Client: A histidine sits on a strand of my target, a CENP-V/GFA domain-containing protein from Pseudomonadota, with several nanobody side chains gathered around it.

The target is: MTEYLRGSCLCGGVEYQADKGTVHSASHCYCTMCQKQHGAASGTYANVASAGFSFVKGAGLVTEFHSSDHGRRGFCKVCGSTLTWRSTQSPDRIAITLGTMEPEYDGPVQRELHTDTKPRWLPTA

The starting nanobody is: EVQLVESGGGVVQPGRSLRLSCAASGFTDKNYFDHWVRQAPGKGLEWIGWINVFGYKYYNPSLKSLVTISRDDSTNTLYLQMNSLRAEDTAIYYCAREDLRSIYYELDYWGKGTLVTVSS

Computed backbone of the complex, before any changes:
Amino acid sequence: MTEYLRGSCLCGGVEYQADKGTVHSASHCYCTMCQKQHGAASGTYANVASAGFSFVKGAGLVTEFHSSDHGRRGFCKVCGSTLTWRSTQSPDRIAITLGTMEPEYDGPVQRELHTDTKPRWLPTA
Amino acid sequence: EVQLVESGGGVVQPGRSLRLSCAASGFTDKNYFDHWVRQAPGKGLEWIGWINVFGYKYYNPSLKSLVTISRDDSTNTLYLQMNSLRAEDTAIYYCAREDLRSIYYELDYWGKGTLVTVSS
């Protein structure tokens, strides 16, 4: 009946699940905060309803960085894996990182956000 | 051209069931996201639920026991099954489609709606 997206941090100490029915969309974000947080060209996330998301192992290892007045970026304090992003202005939604999912995310990624700051070292299409 | 056309509304007695349809034309792909929404007389819009890219449904908790959303991709048609209808379910029912490539979370395309009247 209920199918879940599932994932974990690099060290395995944190595990999460998200009700697959609450998935709205997925996006690549090229803003400079995502680049710095991930050490990469982008952060890639699936947006889900908060009511469908839970940490099922190791919730106490999750630390949130307050990246702006409203932005909260969750990561494992042991291994550093970036797990979540959320806005306190939209408490009914949470974004989860695709790279931490096992099995891998099997849906489309529809959005590209903040392409104006997309790194020049990425290939052009 | 993009069009959403609802059908299946009408006058029904309390306790009966009704299935609404929404036929979409002008686009078919995974970059759109479909919703059912209703508006009772003199009230604001009430979100009913969605069906996502995986085919799974998510409903307004207050309506979860009353409705089922489904989609037939071969006919590009969205359905809303409503059961055990009550007078308070009288409303205009709309289907709406969101363009997921937009950075704005807006319902970009709306049908004209189909009226459901639940009365004895």

Consultant: Every structure and binding verdict here comes from computation, not experiment. Numbering runs sequentially along each chain, without an antibody scheme. Each round alters the best design so far, the template.

Client: Binder Phe33 in CDR1 rests against that histidine, His24. Phe54 in CDR2 lies among target Lys20, Val23, Tyr105, Asp106 and Gly107. Would F33R+F54Y hurt the binder's grip?

Consultant: Yes, predicted binding is far weaker, with no reliable pose. The added charge or the added hydroxyl may fit poorly; this pair cannot tell us which.

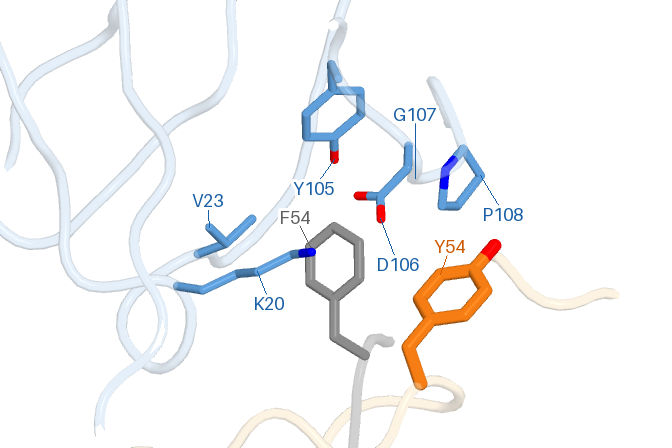
F54Y overlaid on the template's pose near target Lys20, Val23 and Tyr105, with the old side chain gray, the new one orange and target residues blue. Here and below, any dashes link polar atoms that lie close in one sampled model; the text goes by what most predictions agree on, which may be fewer bonds.

Client: Does F33I alone, replacing the ring against target His24, tighten or loosen the modelled complex?

Consultant: It loosens it greatly, leaving the placement uncertain. In this template, a flat ring may suit the histidine better than a branched chain.

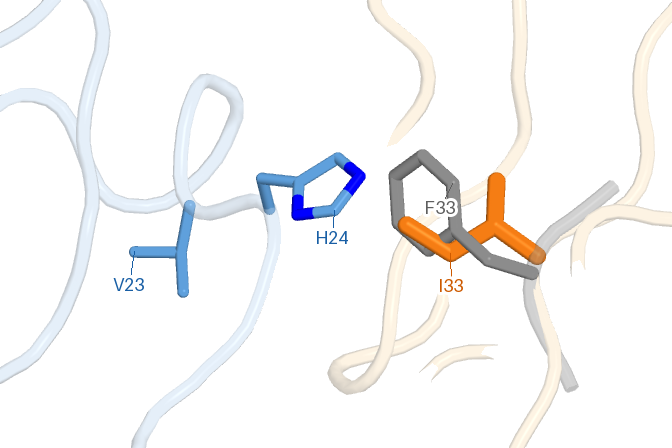
F33I beside target Val23 and His24.

Client: Suppose F54I+S102I is present, altering the ring by target Val23 and a CDR3 serine that grazes target Arg111. Is the binder poorer?

Consultant: Yes, far poorer in the prediction, with no dependable contacts to inspect. Lost aromatic packing is plausible, though Ile102 could contribute.

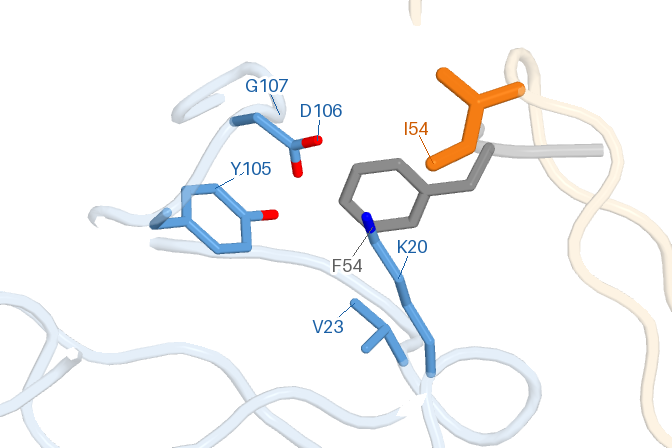
F54I overlaid on the template's pose near target Lys20, Val23 and Tyr105.

Client: F54L+Y58R replaces that same ring and binder Tyr58, which touches target Thr22 and Ala49. Is it predicted to improve on the template?

Consultant: No, it is a large step backward, without a convincing pose. Two aromatic contacts go at once, so neither change takes the blame alone.

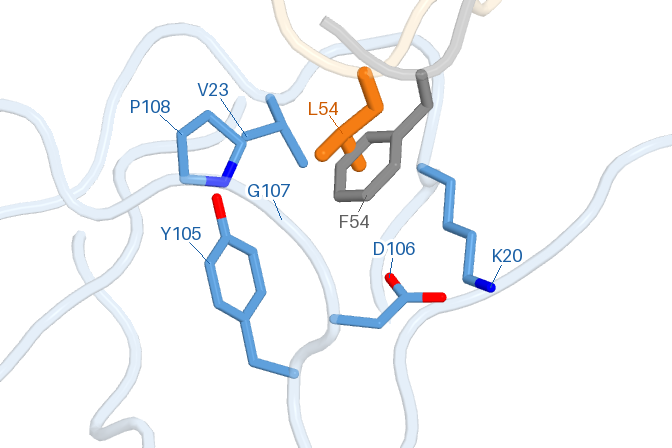
F54L near target Lys20, Val23 and Tyr105.

Client: Any binding penalty from F33H, at the position facing target His24?

Consultant: Yes, a clear computed penalty, though milder than with isoleucine. The pose is uncertain, but keeping a flat ring, even a polar one, may preserve some of the fit here.

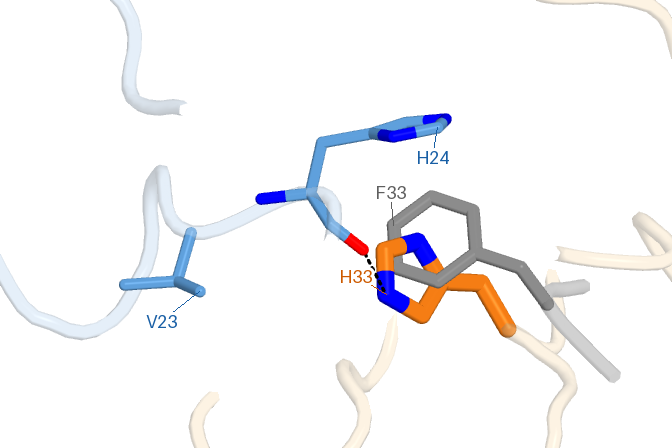
F33H beside target Val23 and His24.

Client: Binder Glu98 in CDR3 hydrogen-bonds to target His24 and forms a salt bridge with Arg111. Would E98G hurt the grip?

Consultant: Yes, expected binding drops sharply, and no trustworthy pose emerges. Glycine has no side chain to make either interaction, and it may also make the loop more flexible.

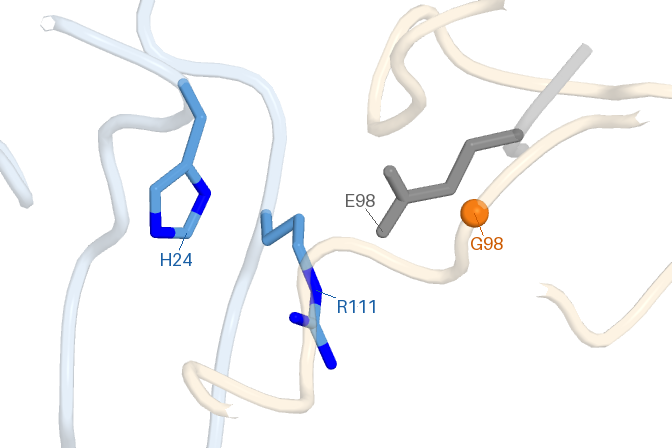
E98G with target His24 and Arg111.

Client: Y56K+E98H replaces that glutamate and binder Tyr56, which hydrogen-bonds to target Glu3 and lies against Lys20 and Gly21. Is the modelled complex tighter or looser?

Consultant: Much looser, with its geometry unresolved. Losing the acid near target Arg111 could matter, as could putting a lysine near target Lys20.

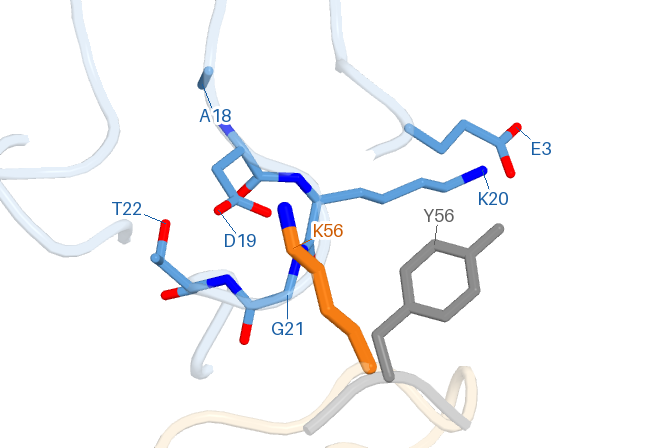
Y56K overlaid on the template's pose near target Glu3, Lys20 and Gly21.

Client: Suppose F33I+F54I replaces the rings against target His24 and Val23. Does that make a poorer binder?

Consultant: Yes, a far poorer one by prediction, with no settled pose. F33I already costs this template heavily, so the share due to F54I is unclear.

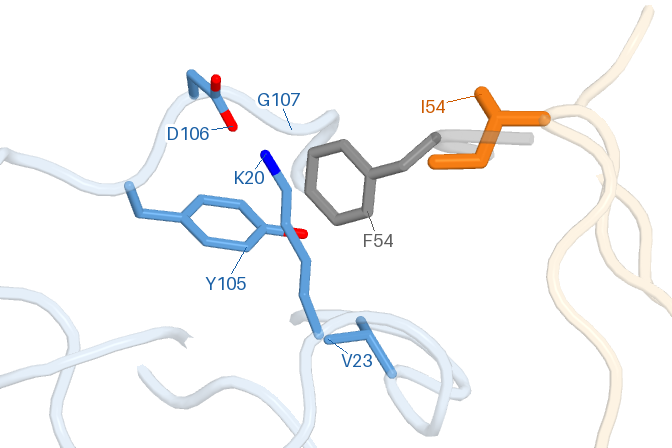
F54I near target Lys20, Val23 and Tyr105.

Client: Binder Asn31 brushes target Gln110. Binder Leu100 touches target Ser25 and Gln110, and its backbone hydrogen-bonds to Arg111. Is N31Q+L100N a predicted improvement?

Consultant: No, a major setback, and the binder cannot be placed reliably. Polar asparagine may be a poor substitute for leucine's packing, though the longer Gln31 could also interfere.

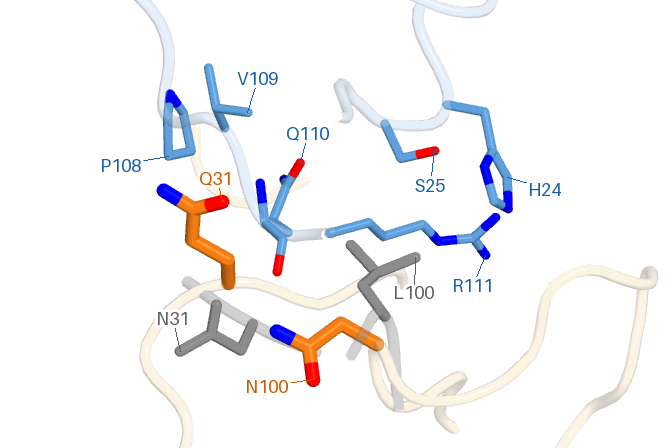
N31Q+L100N overlaid on the template's pose near target Ser25, Gln110 and Arg111.

Client: Any penalty from Y56D, replacing the tyrosine that hydrogen-bonds to target Glu3?

Consultant: None; it is a predicted bonus, and Y56D enters the template. Asp56 touches target Lys20, which might favor an acid, but it also sits near the like-charged Glu3. Meanwhile binder Tyr105 loses its hydrogen bond and packing with target Arg111. The contacts do not readily explain the gain.

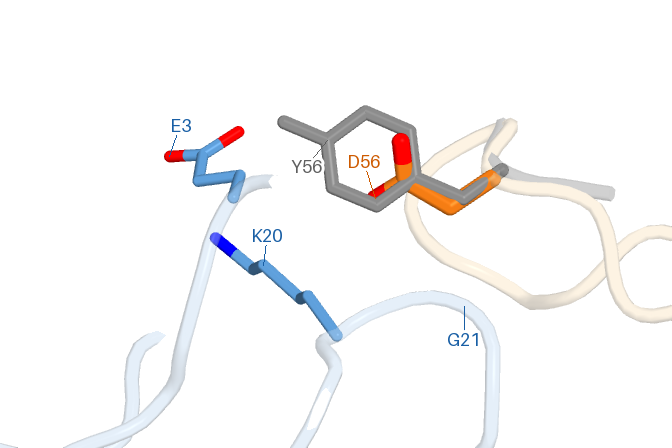
Y56D with target Glu3, Lys20 and Gly21.

Client: With Asp56 in the binder, would F33I, at the contact with target His24, hurt the grip?

Consultant: Yes, modelled binding weakens greatly, again without a credible pose. Asp56 apparently does not make up for the missing ring.

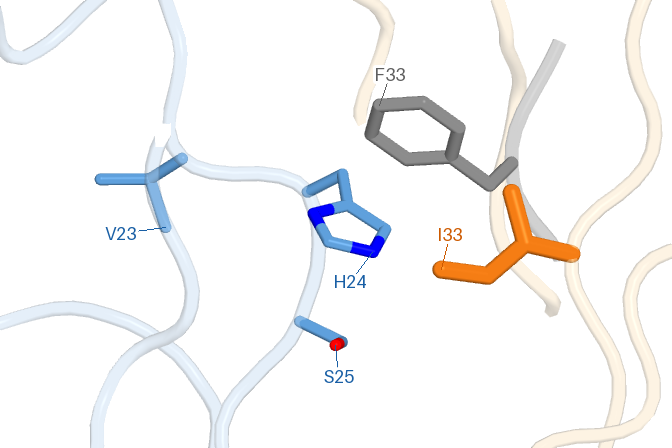
F33I beside target Val23, His24 and Ser25.

Client: Binder Lys57 only skims target Gly21, while Ile103 rests on target Leu113. Does K57T+I103D tighten or loosen the computed complex?

Consultant: It tightens it, and both changes join the template. Thr57 still skims Gly21, Asp103 just reaches target Arg111, and binder Lys30 now meets target Pro108. A more negative binder may suit target Lys20 and Arg111, but neither change is tested alone.

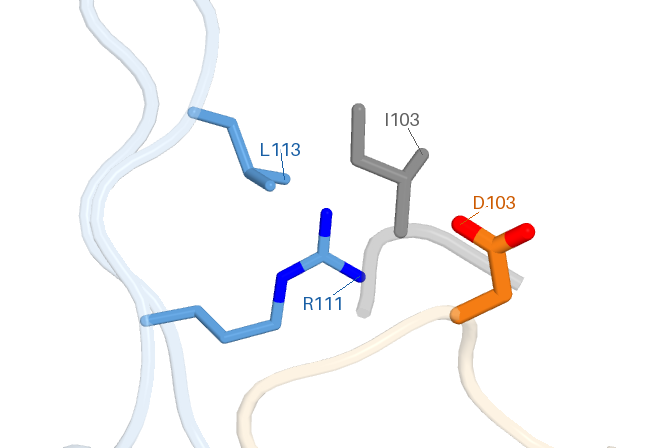
I103D with target Arg111 and Leu113.

Client: Binder Asn52 hydrogen-bonds to the backbone of target Lys20, Gly21 and Val23, and Leu100 still touches target Ser25 and Gln110. Suppose N52Y+L100K is present. Is the binder poorer?

Consultant: Yes, it is predicted to be much poorer, with no clear docking. A bulky tyrosine probably cannot reproduce asparagine's close hydrogen bonds, and Lys100 may be repelled by target Arg111.

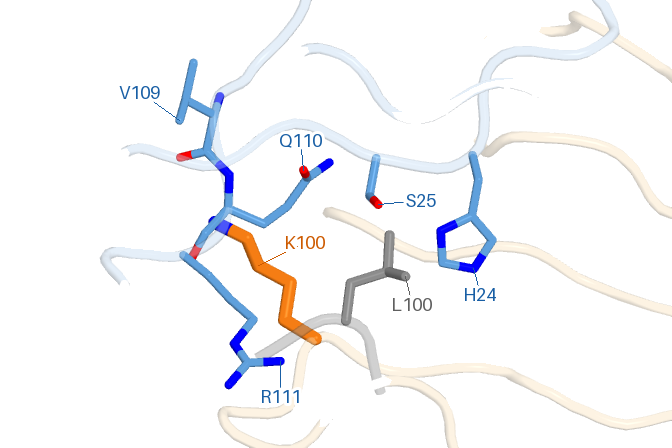
L100K overlaid on the template's pose near target Ser25, Gln110 and Arg111.

Client: Binder Tyr104 lies against target His24, Ser25 and Arg111. Is Y104W expected to beat the template?

Consultant: No, they are roughly equal, so tyrosine stays. Tryptophan keeps those contacts and extends to target Ala26 and Ser27. There seems to be room for a larger ring, but little reward for it.

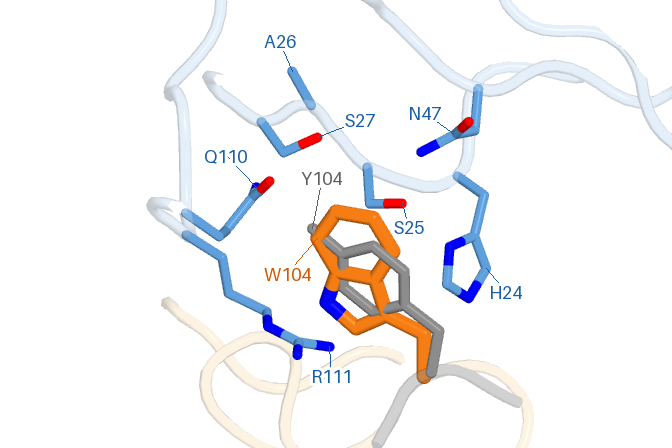
Y104W with target His24, Ser25, Ala26, Ser27 and Arg111.

Client: Binder Asn31 lightly touches target Gln110, and binder Tyr105 now leans on target His24 and Arg93. Any penalty from N31D+Y105T?

Consultant: Yes, a heavy predicted one, and the pose is doubtful. Threonine is probably too short to cover what the ring does, though the new charge at position 31 may also count.

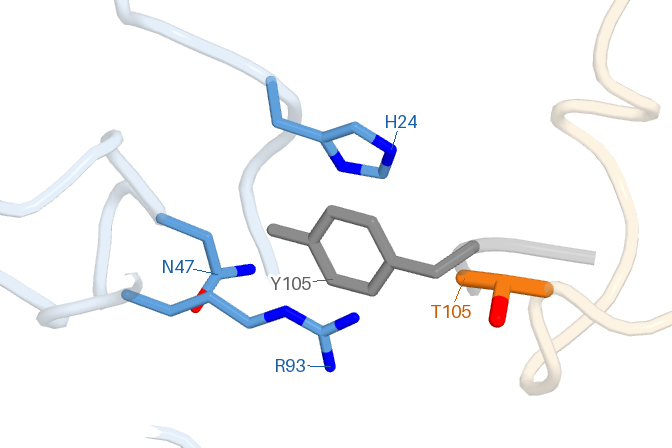
Y105T overlaid on the template's pose near target His24, Asn47 and Arg93.

Client: Would N52L+F54Q hurt the grip? Both original residues contact target Lys20 and Val23, one through hydrogen bonds and one through packing.

Consultant: Yes, computed binding is far weaker, with no firm placement. Leucine's side chain cannot hydrogen-bond, and glutamine offers no hydrophobic ring; either loss could be responsible.

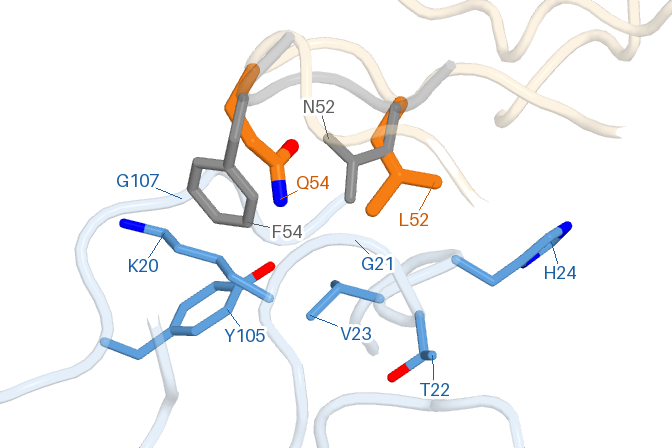
N52L+F54Q overlaid on the template's pose near target Lys20, Gly21, Val23 and Tyr105.

Client: F33I+D56Y replaces the ring on target His24 and the acid near target Glu3. Does the modelled complex tighten or loosen?

Consultant: It tightens, and this becomes the template. Ile33 sits against His24, while Tyr56 touches target Glu3 and Lys20. Binder Asn31 gains a hydrogen bond and packing with target Gln110, and Leu100 reaches His24, although Lys30 leaves target Pro108.

Relief of charge repulsion may help, yet Asp56 is the better choice in the starting background. Ile33 with Tyr56 also fares badly in the second round, and that variant differs from this one only by K57T+I103D. That pair appears to alter what the other positions tolerate.

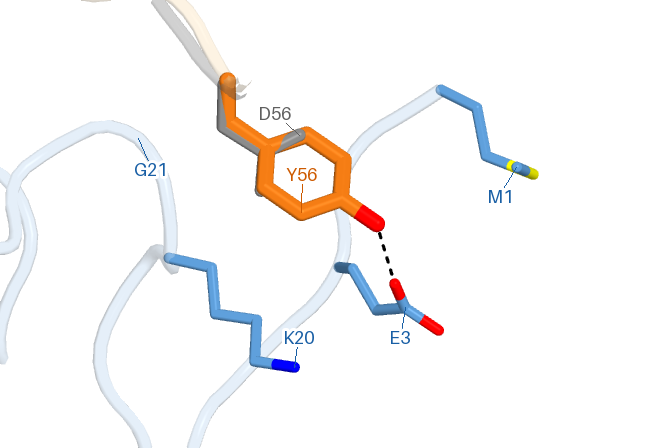
D56Y with target Met1, Glu3, Lys20 and Gly21.

Client: Binder Phe54 still lies among target Lys20, Val23, Tyr105, Asp106 and Gly107, and the binder's own Tyr105 rests on target His24 and Arg93. Suppose F54Q+Y105F is present. Is the binder poorer?

Consultant: Yes, far poorer in the prediction, so the template stays as it is. The pose is too uncertain to show new contacts. Trading a hydrophobic ring for a polar amide at 54 seems a likelier cause than dropping a hydroxyl at 105, but neither change is tested alone.

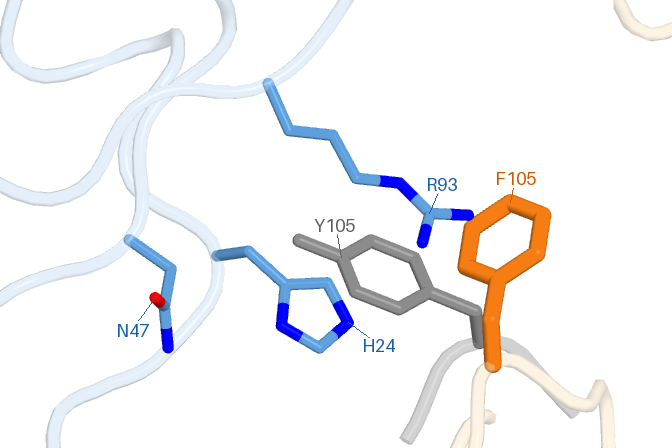
Y105F overlaid on the template's pose near target His24, Asn47 and Arg93.

Client: Which design comes out best overall?

Consultant: The current template, which differs from the start by F33I+K57T+I103D. It is predicted to bind far better than the start, with a confidently modelled interface.

Its sequence is: EVQLVESGGGVVQPGRSLRLSCAASGFTDKNYIDHWVRQAPGKGLEWIGWINVFGYTYYNPSLKSLVTISRDDSTNTLYLQMNSLRAEDTAIYYCAREDLRSDYYELDYWGKGTLVTVSS

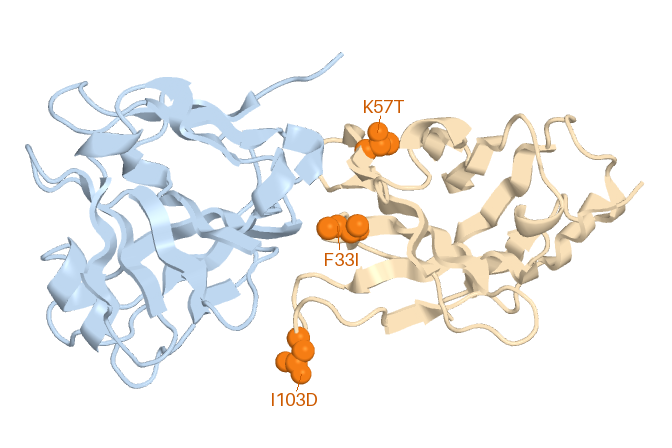
The whole final complex, with the target pale blue, the binder pale orange and the side chains of F33I+K57T+I103D as orange spheres.

Client: What does this target want from a binder?

Consultant: The predictions favor surrounding target His24 with hydrophobic and aromatic side chains, here binder Ile33, Trp50, Leu100, Tyr104 and Tyr105, plus a hydrogen bond from Glu98. In CDR2, they favor a compact amide at 52 to bond with the target backbone, phenylalanine at 54 against target Val23 and Tyr105, and tyrosine at 58. Position 104 accepts tyrosine or tryptophan, and Thr57 with Asp103 is favored as a pair.

They argue against stripping away Glu98. Variants replacing binder Asn52, Phe54, Tyr58, Leu100 or Tyr105 also fare badly, though that evidence comes entirely from paired changes. The preferred residues at 33 and 56 appear to depend on the rest of the binder, so avoid assuming that a verdict on one template holds for another.